The chemical problem at this site is how to cover a set of β-strands on which nonpolar and charged side chains lie side by side. A binder has to bury the first kind while leaving the second with polar partners or access to water. The target is a SnoaL-like domain-containing protein from Pararhodobacter, possibly a single domain of it, and the binder is a 117-residue nanobody.

Target sequence: MPDTPTPELPPLIGTFVGAMHRGDVAAMLACLAPDIHLTRIDDGQVTAEARGLSAVAALIGHEMQAPTRRGWELREIRSAGETTLVEIAVVEHPGPGIERRSRGAVSFRLRPDGLIQRLVEEV

Starting nanobody: DVQLVESGGGVVQPGGSLRLSCVASGYTLSFYLVGWYRQAPGKEREKVAHIMFSGNTYYADSAKGRFTISRDESKNTVYLQMNSLRPEDTAAYYCRASDLLEGKRYWGQGTLVTVSS

Modelled complex:
């Protein structure tokens, strides 16, 4: 049935995205494996990379304190084995009355217990 | 492992057209974000366009209305059709592919485009 309707997000991916939109850092971290590897790429350049929960917590915590938080609008979802690919629009509000939108993708690799082990965001 | 080979660059007069090709070997493009980037001498590399695994496209402002990115999965090839070329489009053009399943990224070696009278 995944080739006809839009596939549902795996539970912890859904929880992670919801927590991100609420700014709930603790809930985001609870979705991640202890050996999480997170990479962000912007215009072909790595702009953030963190390995392990401690480093990822520092990265996410810093980002959530920024005056301009990023939001994801989820569009297309595709699963292949342990990986979920999500096409996203990244939405930012860098100033009053200003909205910036970019197109990209996020991949999530899951452990068998559902925890997110690899996260790659590319715009 | 994976190799990307660009072709189709050359010298063209202003107002002319070129079609760049990026051929991938070793895998299919079904799960890739593929983009074209360019770098003029003394400038930073910039994105020109990309195409998603869904077929959805993005264009930089400088490319909109003049360039078209497309793909042919049967040939493992992504194209950049460049029309109405201007001297400012002179650059080395690079194909970049992101393997979104494996988290691996690849660059081609580039193809030179020169727009001059």
């Amino acid at each position: 049935m995944p080739d006809t309707p839009t596939p549902e997000l795996p539970p912890l991916i859904g929880t992670f995205v919801g927590a991100m939109h609420r700014g709930d850092v603790a809930a985001m971290l609870a979705c991640l494996a202890p050996d999480i590897h997170l990479t962000r790429i912007d215009d072909g350049q790595v702009t953030a990379e963190a390995r392990g929960l401690s480093a990822v917590a520092a990265l996410i915590g810093h980002e959530m304190q920024a005056p301009t938080r990023r939001g994801w609008e989820l569009r297309e979802i595709r699963s292949a084995g342990e990986t979920t690919l999500v096409e996203i629009a990244v939405v930012e509000h860098p100033g009053p009355g200003i909205e910036r939108r970019s197109r990209g993708a996020v991949s999530f690799r899951l452990r068998p217990d559902g925890l997110i082990q690899r996260l790659v965001e590319e715009v | 492992d994976v190799q990307l080979v660009e072709s189709g660059g050359g010298v063209v007069q202003p107002g002319g057209s070129l079609r760049l090709s990026c051929v991938a070997s070793g895998y299919t493009l079904s799960f890739y974000l593929v983009g074209w980037y360019r770098q003029a001498p003394g400038k930073e590399r910039e994105k020109v366009a990309h195409i998603m695994f869904s077929g959805n496209t993005y264009y930089a402002d400088s490319a909109k209305g003049r360039f078209t990115i497309s793909r042919d999965e049967s040939k493992n090839t992504v194209y950049l059709q460049m029309n109405s070329l201007r001297p400012e489009d002179t650059a080395a053009y690079y194909c970049r592919a992101s393997d979104l399943l494996e988290g691996k990224r690849y660059w081609g070696q580039g193809t030179l485009v020169t727009v001059s009278s």

All structures and outcomes here are computed, so a prediction rather than an assay decides each verdict. Numbering runs sequentially along each chain, following no antibody scheme. Each round edits the parent sequence, meaning the best design up to that point, and is compared with it.

## Round 1: S98V

The binder's S98, in CDR3, hydrogen-bonds to the target's E122. The predicted change in binding for S98V is a large decrease, and the parent sequence stays. The variant cannot be placed reliably on the target. Valine has no hydroxyl, so it probably leaves the carboxylate short of a partner.

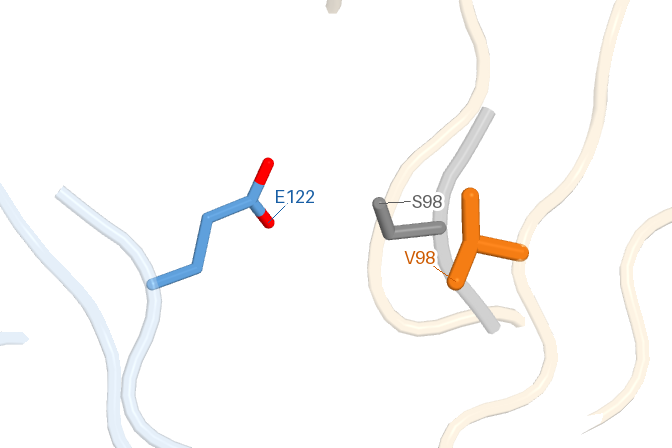
S98V beside target E122, with the old side chain gray, the new one orange and the target's residues blue. Dashes in these pictures mark polar contacts in a single prediction; the text counts only contacts that most of the models share.

## Round 2: L101E

The binder's L101, in CDR3, rests against target T83. Think of L101E as a neutral edit for predicted binding; it is not kept. Glutamate finds no lasting partner, while contacts shift around CDR1. The leucine contact seems dispensable.

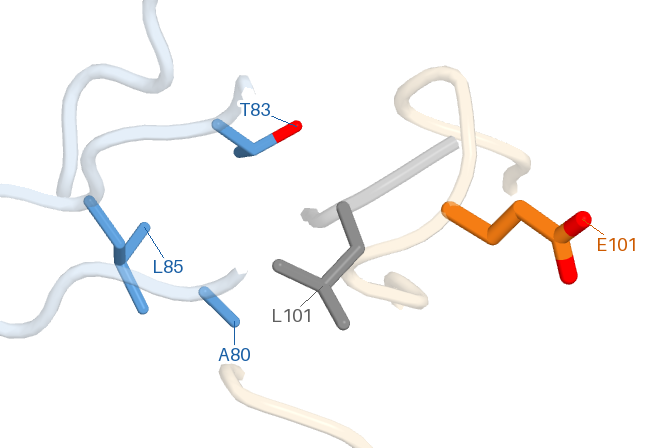
L101E with target A80, T83 and L85.

## Round 3: N56R, L100T and R105Q

In the binder's CDR2, N56 hydrogen-bonds to target E87. In CDR3, L100 lies against target L85 and A105 and makes a backbone hydrogen bond to target S107, while R105 meets target I41. Compared with the parent sequence, the triple variant is predicted to bind worse and is set aside. No dependable pose emerges, and the loss cannot be assigned to one edit.

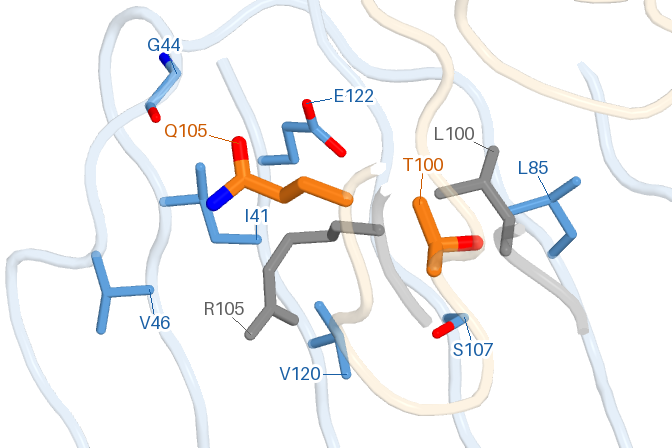
L100T and R105Q with target I41, L85, S107 and nearby residues.

## Round 4: R105L

The binder's R105 holds a charged side chain against the target's nonpolar I41. Variant R105L behaves as an improved binder in the prediction and becomes the parent sequence. Leucine keeps the I41 contact and adds target Q45, while binder L33 reaches target E122. A branched hydrocarbon probably suits this surface because it can be buried without stripping water from a charge.

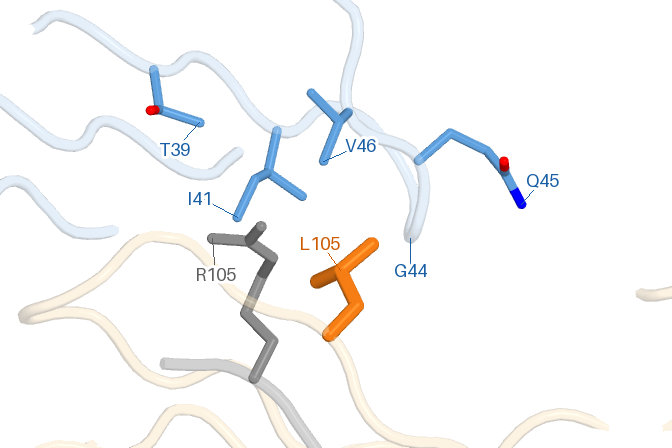
R105L with target I41, G44, Q45 and V46.

## Round 5: G103A

The binder's G103, in CDR3, only grazes target T39, I41, V46, R118 and V120. Applied to the parent sequence, G103A disfavors predicted binding and is not kept. The new methyl group settles against target T39 and V120, so the contacts do not explain the loss. In this setting, the loop may benefit from glycine's small size or flexibility.

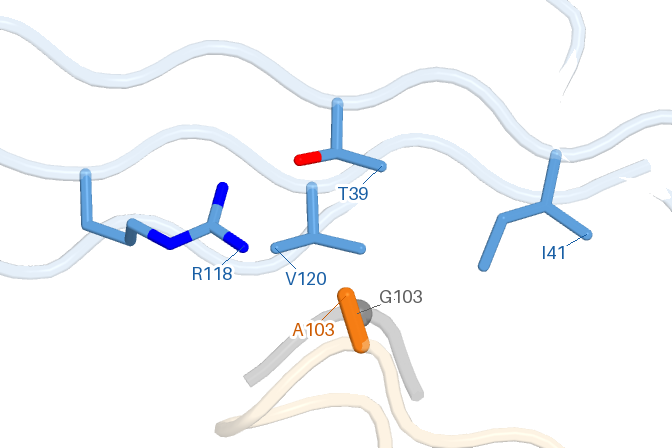
G103A with target T39, I41, R118 and V120.

## Round 6: S30Q, R96F and L101A

The binder's S30, in CDR1, brushes target R78 and L85. In CDR3, R96 touches target G44 and forms a salt bridge with target E122, and L101 meets target T83. The predicted change in binding is negligible, so the parent sequence stands.

Glutamine and alanine make only glancing contacts. Phenylalanine keeps G44 but loses the salt bridge, while binder L100 and W107 gain contacts with target E122 and G44, respectively. Gains and losses may cancel.

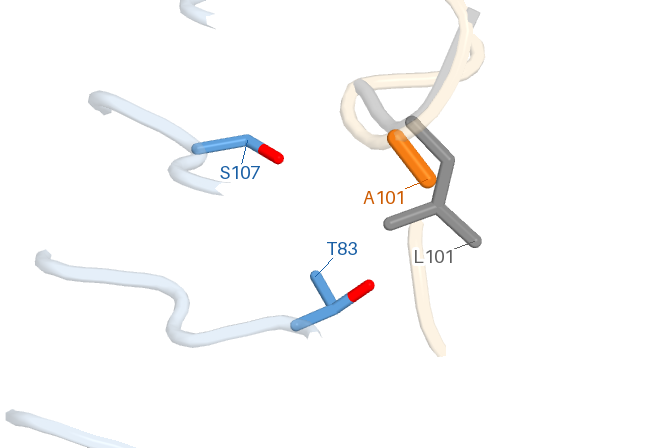
L101A with target T83 and S107.

## Round 7: M52K

The binder's M52, in CDR2, lies across target E87, G104 and A105. Think of M52K as a downgrade to predicted binding; it is dropped. Lysine gives up all three contacts and meets target R103 instead. Lost packing and the approach of two positive charges are both plausible costs.

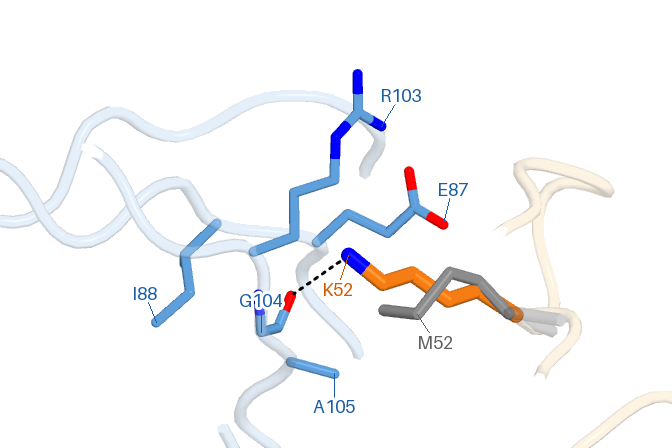
M52K with target E87, R103, G104 and A105.

## Round 8: G103T

This edit puts a β-branched side chain where the binder's G103 skims the strands around target V120. Against the parent sequence, G103T is predicted to bind far worse and is discarded. Threonine only brushes target R118 and V120, and binder E102 loses its backbone hydrogen bond to R118. Binder F31 and L105 also lose contacts, suggesting that the extra bulk unseats the interface.

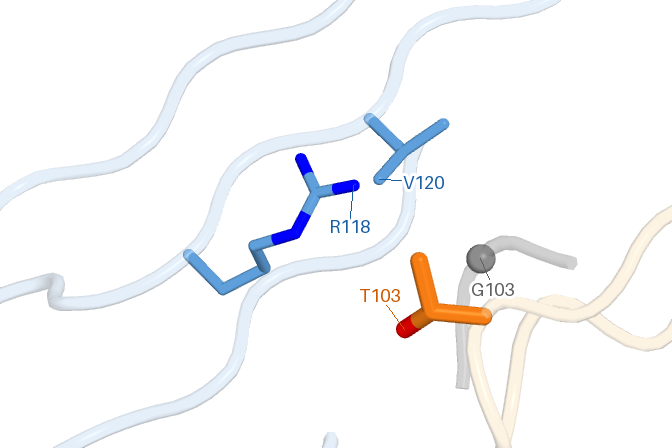
G103T near target R118 and V120, with the old binder laid onto the new pose.

## Round 9: L100P

The binder's L100 touches target A105 and hydrogen-bonds through its backbone to target S107. Variant L100P behaves as a severely compromised binder in the prediction and is not kept. The hydrogen bond survives, but proline meets target L85 instead of A105, and binder L105 loses target Q45. The ring's restriction of the backbone probably distorts CDR3.

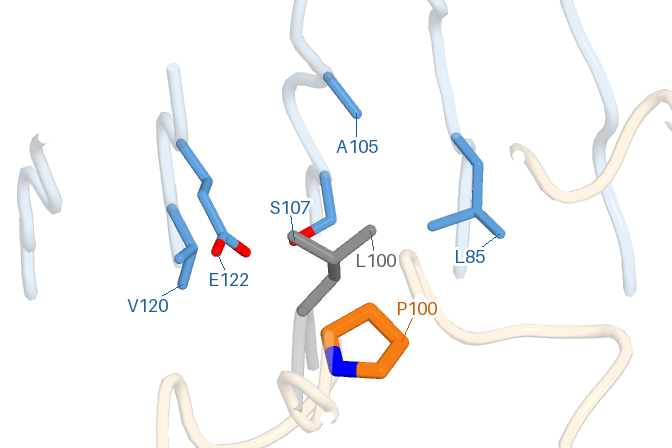
L100P with target L85, A105 and S107.

## Round 10: L105M

The binder's L105 sits against target I41 and Q45. Applied to the parent sequence, L105M disfavors predicted binding, so leucine stays. Methionine retains I41 but trades Q45 for target G44. Both side chains are nonpolar, which suggests that leucine's branched shape matters too.

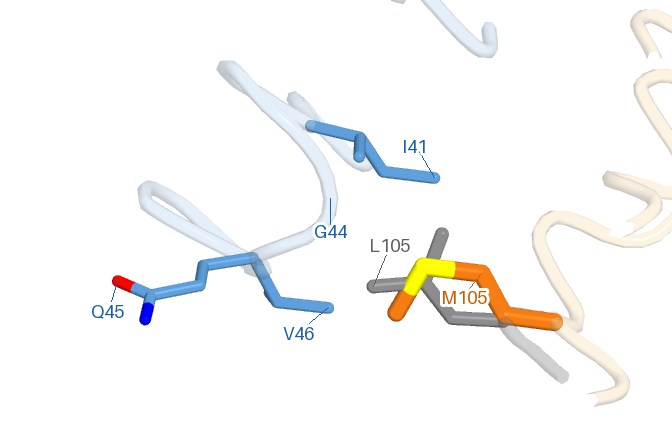
L105M with target I41, G44, Q45 and V46.

## Round 11: M52Y

An aromatic ring replaces the binder's M52, which spans target E87, G104 and A105. The predicted change in binding for M52Y is an increase, and the variant becomes the parent sequence. Tyrosine retains all three contacts, adds target R103 and hydrogen-bonds to that residue's backbone. A flat ring probably fits well over the small glycine and alanine, with the hydrogen bond securing it.

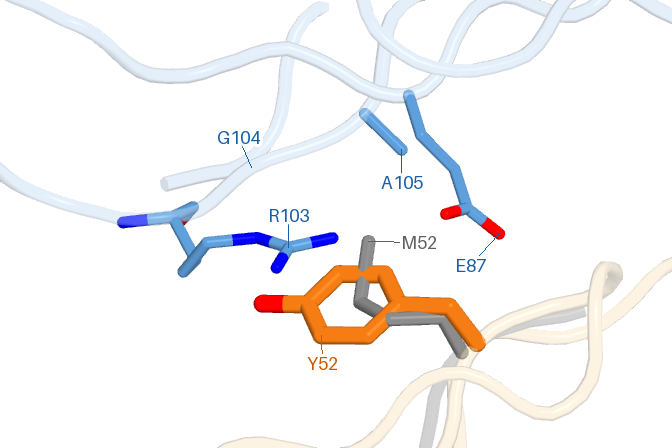
M52Y with target E87, R103, G104 and A105.

## Round 12: N56S, L101R and G103A

The binder's N56 hydrogen-bonds to target E87, its L101 touches target T83, and its G103 hovers near target T39 and V120. Think of the combination as an upgrade to predicted binding; all three edits enter the parent sequence.

Serine preserves the E87 bond, arginine makes only light contacts, and alanine nestles against T39 and V120. Binder E102 gains a salt bridge with target R109, while binder L100 loses its bond to target S107. G103A was unfavorable alone in an earlier parent sequence, so its effect may depend on its neighbors, or the other edits may outweigh it.

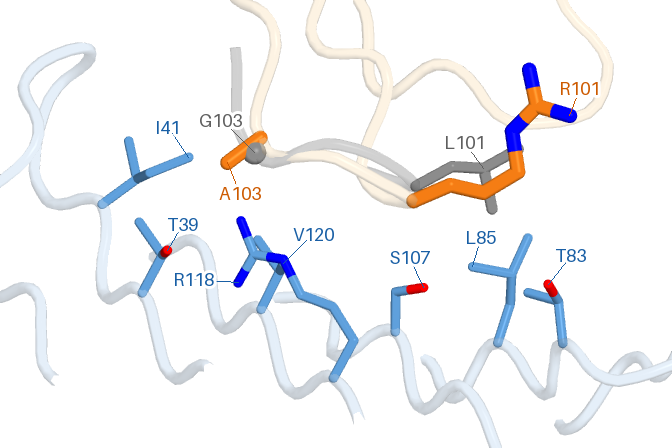
L101R and G103A with target T39, T83, V120 and nearby residues.

## Round 13: F53Y

The binder's F53, in CDR2, contacts target R78, L85, V86 and E87, with backbone hydrogen bonds to R78 and E87. Compared with the parent sequence, F53Y is predicted to bind equivalently and is not adopted. Tyrosine loses V86 and both hydrogen bonds but keeps the other contacts. The shared ring, along with small gains elsewhere, may preserve the fit.

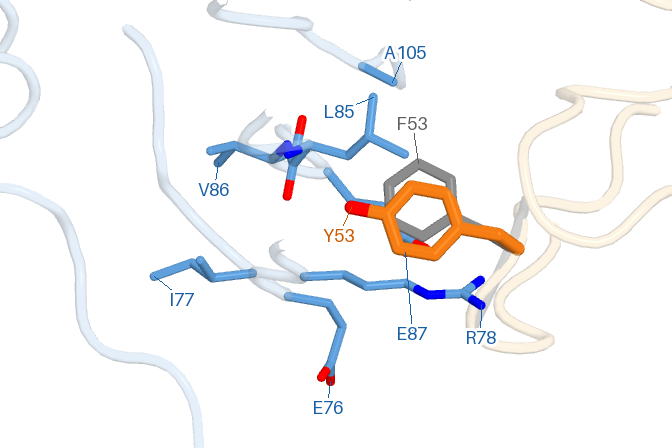
F53Y with target R78, L85, V86 and E87.

## Round 14: Y52Q, R96S and A103Q

The binder's Y52 covers target E87 and R103 through A105. Its R96 pairs with target E122, and its A103 meets target T39 and V120. The variant behaves as a much poorer binder in the prediction and is discarded.

The pose shifts. Binder Q52 keeps only target E87 and G104, bonding to the latter's backbone; S96 has no stable partner; and Q103 turns to target R118. Any of these changes could contribute.

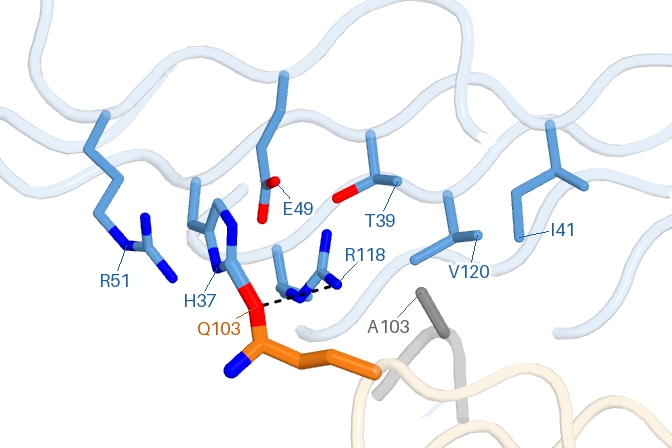
A103Q with target T39, R118 and V120.

## Round 15: S30R, Y58S and R101E

The binder's S30 lightly touches target R78 and L85, Y58 in CDR2 rests on target R103, and R101 skims target T83 and its surroundings. Applied together, the edits are neutral for predicted binding and are not kept. Arginine finds no regular partner, serine still reaches R103, and glutamate hydrogen-bonds to T83. These positions appear tolerant, although opposing effects could be hidden.

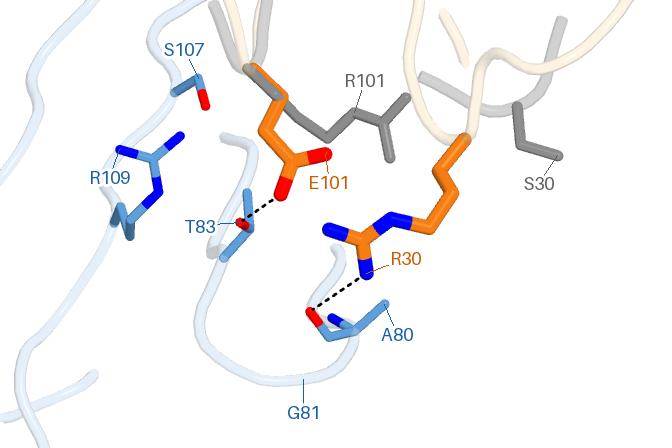
R101E and S30R with target A80, T83 and R109.

## Round 16: A103D

The binder's A103 presents its methyl group to target T39 and V120. The predicted change in binding for A103D is a decrease, so alanine stays. Aspartate forms a salt bridge with target R118 but abandons both original contacts. Binder F31 loses target A80 and L85, and binder S56 loses its bond to target E87. The ion pair apparently cannot repay the disruption from a larger, charged group.

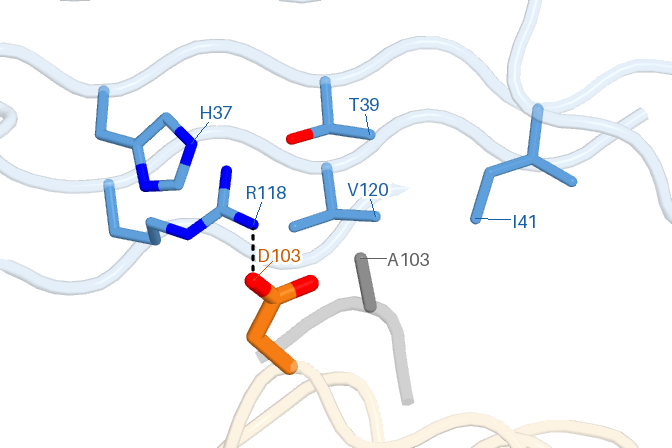
A103D with target T39, R118 and V120.

## Round 17: L29V, Y32F and E102T

The binder's L29 and Y32, in CDR1, have no consistent target contact. Its E102, in CDR3, forms salt bridges with target R109 and R118 and a backbone hydrogen bond to R118. Think of this set as an upgrade to predicted binding; all three edits are kept.

Valine and phenylalanine also lack stable contacts. Threonine loses both salt bridges but retains the backbone bond, and binder L100 regains its bond to target S107. Better loop geometry is a possible explanation, but no edit can be credited alone.

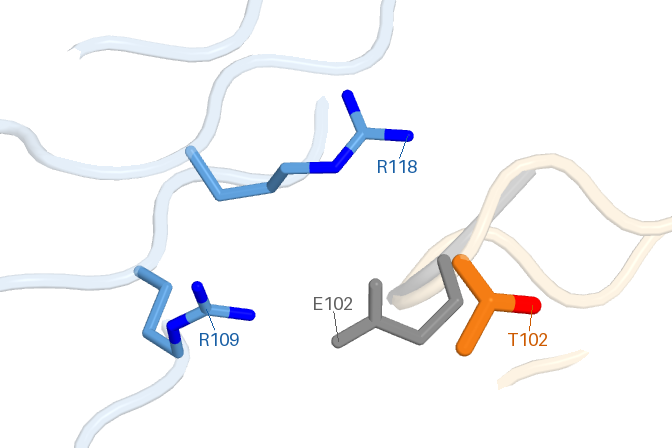
E102T with target R109 and R118.

## The resulting design

The best design overall comes from round 17 and carries L29V, Y32F, M52Y, N56S, L101R, E102T, G103A and R105L. It is predicted to bind far better than the starting nanobody, with a confidently modelled interface.

Final sequence: DVQLVESGGGVVQPGGSLRLSCVASGYTVSFFLVGWYRQAPGKEREKVAHIYFSGSTYYADSAKGRFTISRDESKNTVYLQMNSLRPEDTAAYYCRASDLRTAKLYWGQGTLVTVSS

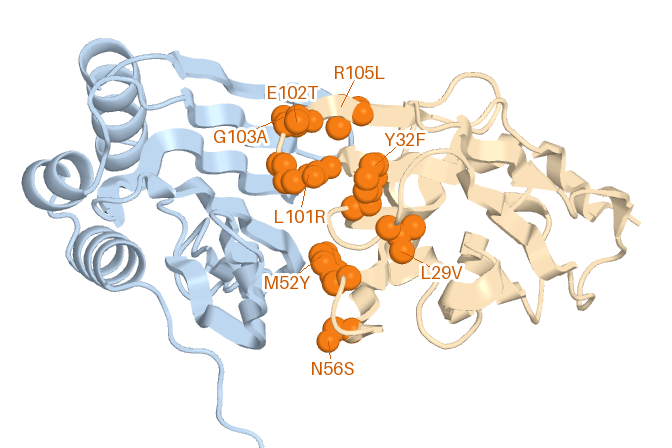
The whole final complex, with the target pale blue, the binder pale orange and the side chains that differ from the start as orange spheres.

## What this target wants

The predictions favor close shape matching supported by hydrogen bonds. The clearest gains come from tyrosine at binder position 52, covering target R103 through A105, and leucine at binder position 105, against target I41. They also support keeping the hydroxyl of binder S98 beside target E122, and they accept either phenylalanine or tyrosine at binder position 53, over target R78, L85 and E87.

In the final model, binder L100 and T102 tie CDR3 to target S107 and R118 through backbone hydrogen bonds. Binder F31 covers target L85, S54 bonds to target E87, and K47 and R96 pair with target D43 and E122. Binder position 103 is best kept small, with the choice of glycine or alanine apparently depending on context, whereas position 101 tolerates varied chemistry.

The predictions disfavor lysine at binder position 52, valine at 98, proline at 100, methionine in place of leucine at 105, and anything tested larger than alanine at 103. They give little reason to add a salt bridge at the expense of fit.